Target, the NAC domain of rice NAC domain-containing protein 23: MPPGFRFQPTDEQLVVDYLQRRTAAQPCVTPDITDIDVYNVDPWQLPAMAMYGSDHDRYFFTMAAREAQARRTTPSGFWKPTGTKKTIFVVAGGHEVPTAVKRRFVFYLGHHQPSGSNNNNKTSWIMHEYRLMNSPRAAVPSSSSVNRLPTDDLTEEMVLCRISNK

Starting design, a 94-residue minibinder: SERELRELRRKVESLLRKLSRARGKEDVKDVFASIIDTLKDMALVKLASRKRKAYEKLNRLYDDYARRIEEAKPSEYDRIVREFMRKVEEILAQ

The site is mostly strand, with a loop at target Gly83 and Thr84. From binder helix 2, Ile36, Asp37 and Lys40 gather around target Thr84 and Lys85, while Leu44 rests on target Pro98. From helix 3, Lys51, Arg52, Tyr55 and Tyr62 together cover target Gly83, Thr84, Thr87, Phe89 and Glu96. All structures and binding outcomes here are computed, not measured. Each trial mutates the template, meaning the best design so far.

Trial 1. A33Q with K51F appears, in the model, to impair binding severely. In the template, binder Ala33 grazes target Gly83 and Thr84, and Lys51 lies against target Phe89. The variant has no reliable pose, so its contacts are unknown. Glutamine may crowd the loop, or the rigid ring may fit poorly where flexible lysine lay.

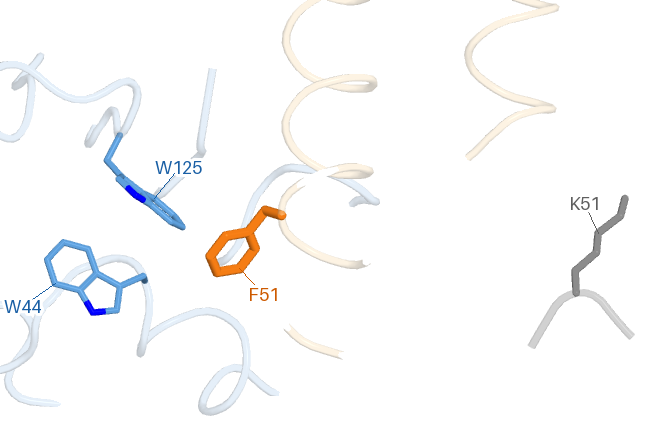
K51F near target Trp44 and Trp125, with the old binder laid onto the new pose, the old side chain gray, the new one orange and target residues blue. These views use one predicted model apiece and draw its polar contacts as dashes; the text follows the consensus of the predictions, so the two can differ.

Trial 2. Modeling suggests that, with S49T, K51V and Y55Q, the binder loses affinity. Binder Ser49 has no steady contact, but Lys51 and Tyr55 both meet target Phe89, and Tyr55 also covers target Thr87. No dependable pose emerges; the shorter replacements may leave this patch poorly covered.

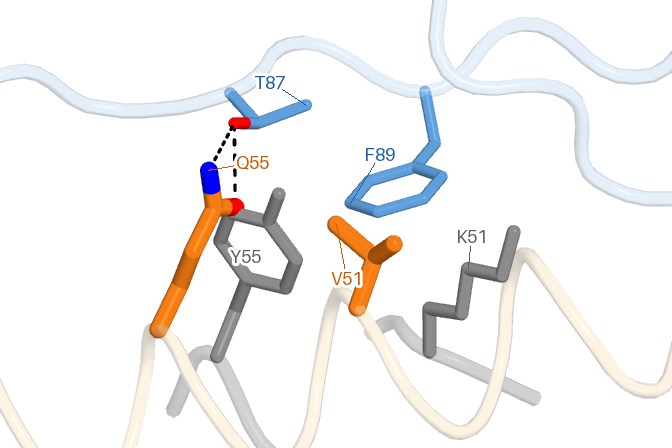
Y55Q and K51V beside target Thr87 and Phe89.

Trial 3. With R3E and K51V, the binder is predicted to bind more loosely, and its placement is uncertain. Binder Arg3, in helix 1, has no lasting target contact. Suspicion therefore falls on Val51, shared with trial 2: branched valine suits helices poorly and may not reach target Phe89. The starting design remains the template.

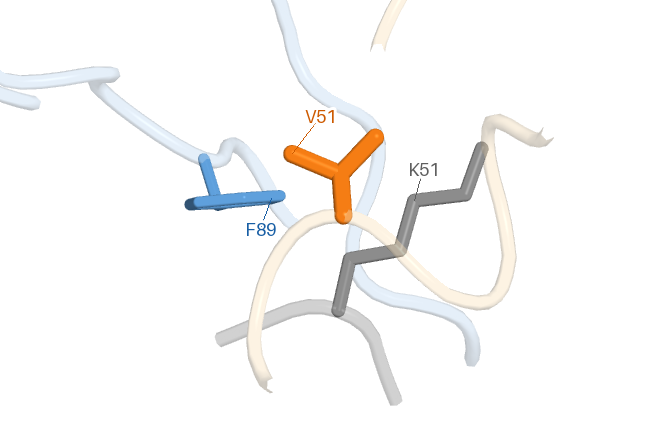
K51V beside target Phe89.

Trial 4. K40H with Y62S appears to weaken predicted binding greatly. Binder Lys40 hydrogen-bonds to target Thr84 and the Lys85 backbone, while Tyr62 covers target Gly83 and Thr84. The variant cannot be placed with confidence. Histidine lacks lysine's reach and serine lacks tyrosine's broad face, so either could loosen the hold on this loop.

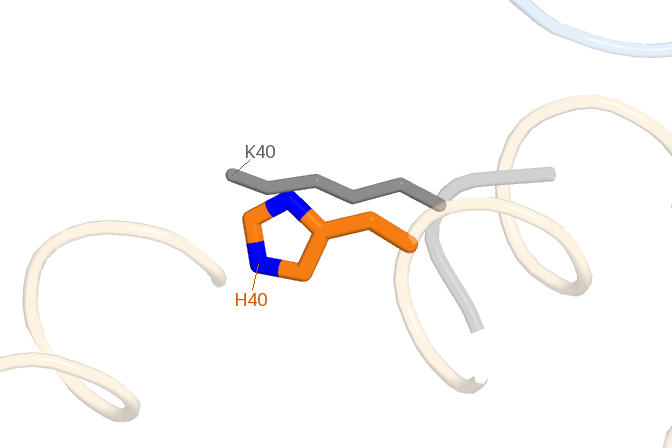
K40H, with the old binder laid onto the new pose.

Trial 5. Upon D37W and N59Q, modeling suggests a large loss of affinity, with no trustworthy pose. Binder Asp37 fits against target Thr84 and Lys85 and hydrogen-bonds to the latter's backbone, whereas Asn59 only brushes Thr84. Bulky tryptophan probably cannot reproduce that close polar fit, though its effect is not isolated.

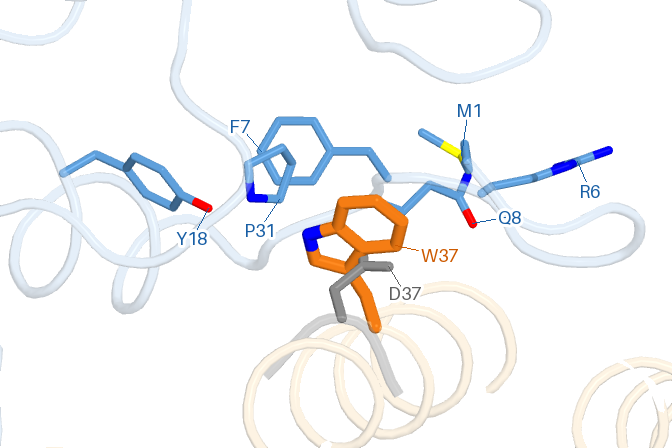
D37W, with the old binder overlaid on the new pose, among target residues including Arg6, Phe7 and Tyr18.

Trial 6. With A48G and N59D, the binder is predicted to bind far more tightly. Where Asn59 skimmed target Thr84, Asp59 hydrogen-bonds to it and forms a salt bridge with target Lys86. Binder Ala33 also settles onto target Gly83. Loop position 48 has no steady contact before or after, but glycine may let the turn between helices 2 and 3 relax. Either mutation could be responsible, and both enter the template.

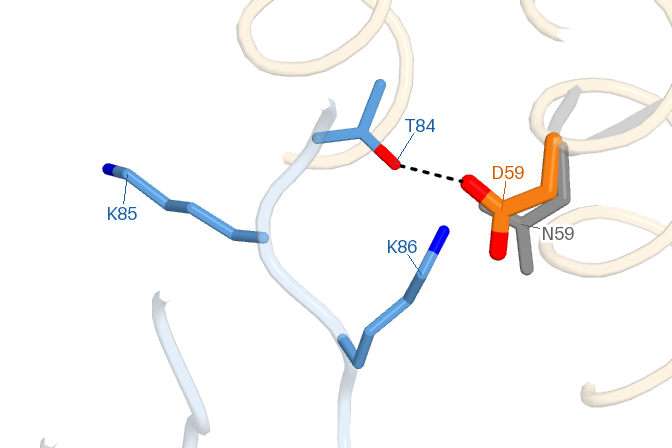
N59D beside target Thr84, Lys85 and Lys86, with the old binder overlaid on the new pose.

Trial 7. S1L with E4S appears to have no real effect on computed binding. Both positions lie at the binder's N terminus and engage the target in neither form. Elsewhere, binder Asp27 gains a hydrogen bond to the target Gly116 backbone and Lys51 leans on target Phe89, without evident benefit. The template stays.

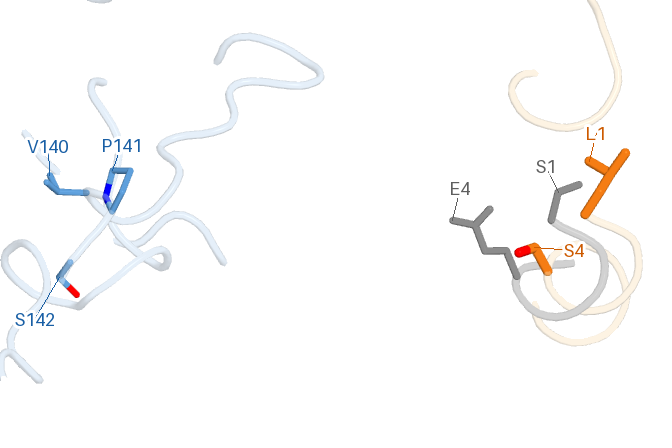
S1L and E4S with target Val140, Pro141 and Ser142.

Trial 8. Modeling suggests that, upon D59N and R68N, the binder retains its affinity. Binder position 68 has no steady contact either way. Asn59 gives up the bonds to target Thr84 and Lys86, while binder Asp37 and Asp41 gain salt bridges to target Arg103 and Lys85, respectively. These may compensate, or Gly48 may account for much of the gain in trial 6. The template keeps Asp59.

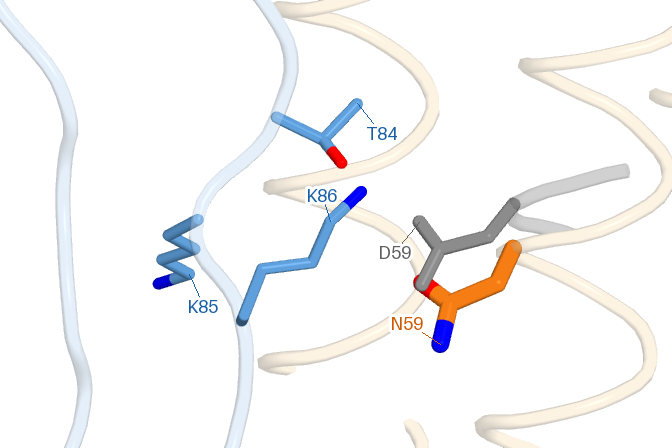
D59N beside target Thr84, Lys85 and Lys86.

Trial 9. For F32L with R60K, the prediction is tighter binding. Neither position, in helices 2 and 3 respectively, holds the target before or after, so direct contacts do not explain this. Elsewhere, binder Glu26 pairs with target Lys122 and binder Arg50 lies against target Thr87 with a hydrogen bond, while Asp59 loses its salt bridge. The helices may be subtly repacking. This variant becomes the template.

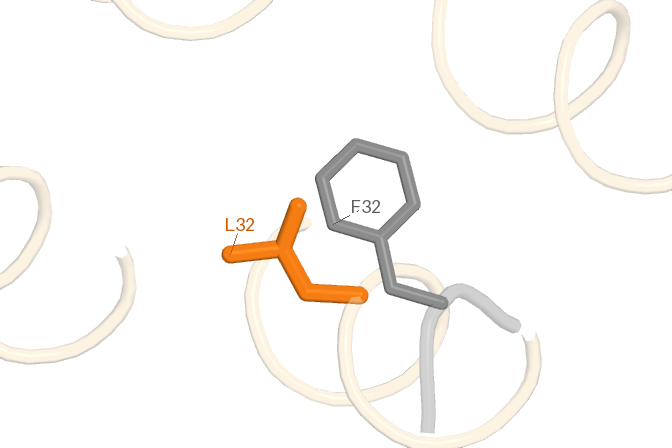
Close-up of F32L on the binder.

Trial 10. E26D, D37N and D63E together appear to leave modelled binding about the same. Binder Asp26 keeps the salt bridge to target Lys122. Asn37 preserves the fit against target Thr84 and Lys85, including the backbone hydrogen bond, suggesting that shape matters more than charge here. The longer Glu63 turns a glancing contact with target Lys86 into a salt bridge, with no net gain. None is carried forward.

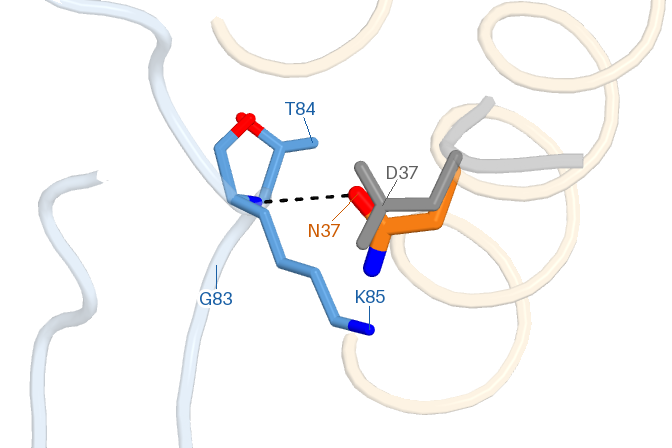
D37N beside target Gly83, Thr84 and Lys85.

Trial 11. Modeling suggests that, upon E26Y and D30K, affinity falls sharply. In helix 2, Glu26 and Asp30 form salt bridges with target Lys122 and Lys80, respectively. Both bridges vanish: Tyr26 rests on Lys80, and Lys30 finds no stable partner. The pose shifts, gaining some contacts but pulling binder Ala33 off target Gly83 and Asp37 off target Thr84. Replacing acids with a neutral ring and a positive charge plausibly mismatches this basic surface.

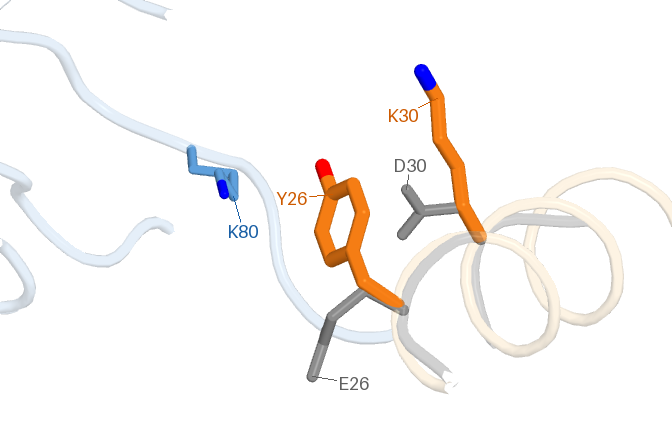
E26Y and D30K near target Lys80, with the old binder overlaid on the new pose.

Trial 12. With A33H and D37Q, the binder is expected to bind far more loosely. Binder Ala33 sits on target Gly83 and Thr84, one helical turn from Asp37 and its backbone hydrogen bond. The variant yields no credible pose. Together with trials 1 and 5, this suggests little room for larger side chains here. The template is unchanged.

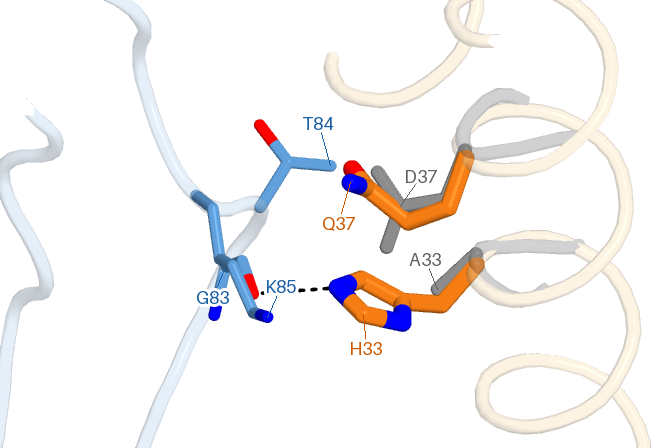
A33H and D37Q near target Gly83, Thr84 and Lys85, with the old binder overlaid on the new pose.

Trial 13. K51S, Y55M and K60R together appear to improve predicted binding. Binder Tyr55 covers only target Thr87 in the template, whereas Met55 reaches both Thr87 and Phe89, perhaps because its flexible nonpolar chain follows the strand better. Ser51, like the lysine it replaces, just grazes Phe89, and position 60 still has no steady contact. The pose shifts: binder Asp37 pairs with target Arg103, and Lys40 hydrogen-bonds to target Thr84 while nearing the like charge of target Lys86. Binder Glu26 and Arg50 release target Lys122 and Thr87. No single mutation can be credited, and all three enter the template.

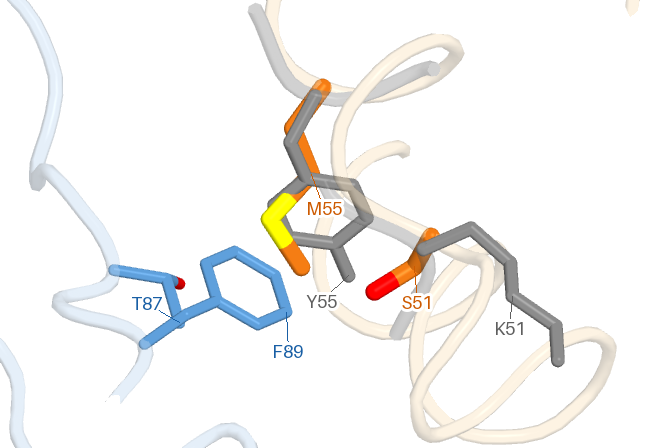
Y55M and K51S beside target Thr87 and Phe89.

Trial 14. Modeling suggests that, with V28I, S49T and D59N, affinity holds about level. Binder position 28 stays out of the interface. Loop residue Ser49 lightly touches target Phe89 and Glu96 through Pro98, while Thr49, with its extra methyl, rests on Pro98. Asn59 loses the hydrogen bond to target Thr84, but binder Lys40 no longer sits close to target Lys86. Small effects may cancel, and the template stays.

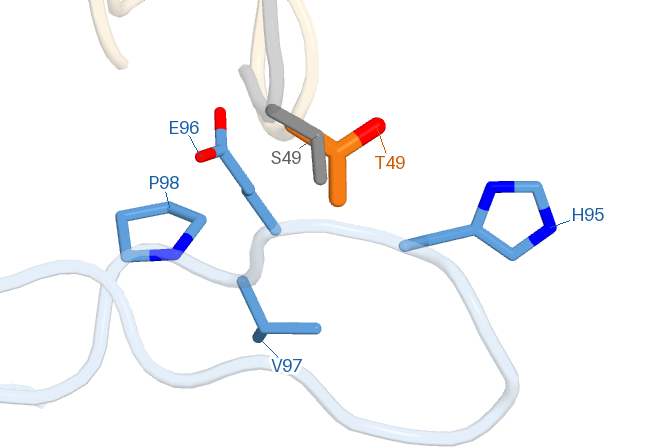
S49T beside target His95, Glu96, Val97 and Pro98.

Trial 15. With G24E and S49T, the binder is predicted to bind much like the template. Binder loop position 24 has no regular partner as either residue. Thr49 now lies against target Glu96 instead of Pro98, suggesting that its methyl has no particular pocket to fill. Neither mutation is kept.

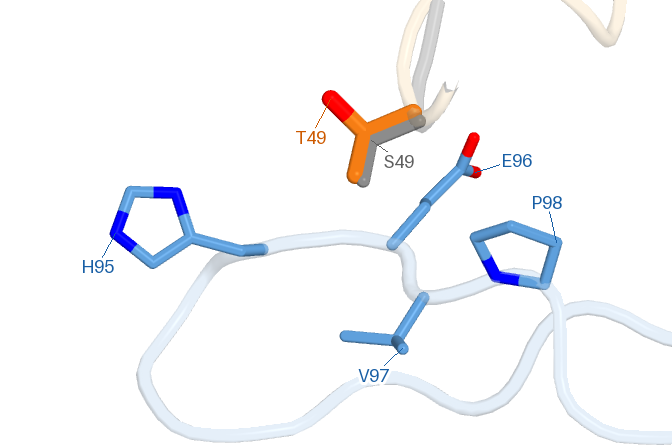
S49T with the target stretch from His95 to Pro98.

The best design overall comes from trial 13. It carries F32L, A48G, K51S, Y55M and N59D, with position 60 back at arginine, and its predicted binding is far better than that of the start.

Final design: SERELRELRRKVESLLRKLSRARGKEDVKDVLASIIDTLKDMALVKLGSRSRKAMEKLDRLYDDYARRIEEAKPSEYDRIVREFMRKVEEILAQ

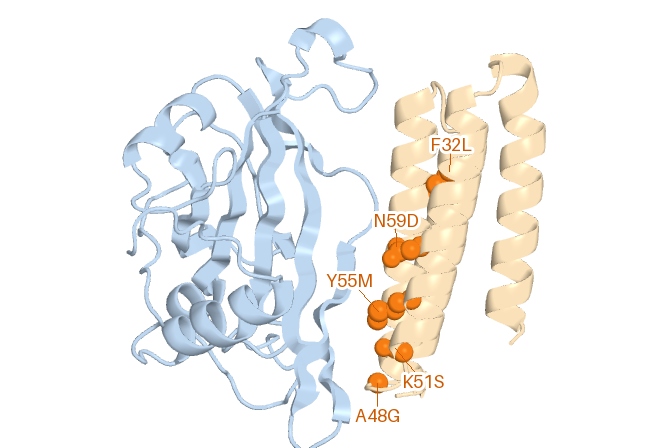
The final complex, with the target pale blue, the binder pale orange and side chains that differ from the start as orange spheres.

The predictions favor a close fit around target Gly83 to Lys85, supplied by a small residue at binder position 33, nonpolar Ile36, a short hydrogen-bonding Asp or Asn at 37, a long donor in Lys40 and an aromatic face in Tyr62. Around this center they favor acids facing the target's basic residues: Asp30 with Lys80, Asp37 with Arg103 and Asp41 with Lys85. Binder position 59 seems to accept Asp or Asn.

Further along the site, binder Met55 covers target Thr87 and Phe89, Leu44 covers target Pro98 and Met133, and Arg52 lies on Phe89 while pairing with target Glu96. Binder Gly48 and Leu32 accompany predicted gains and may help indirectly. Although these mutations are only ever tested in combination, the predictions argue against bulk at 33 or 37, shorter side chains at 40 and 62, valine or phenylalanine at 51, and a positive charge at 30 facing target Lys80.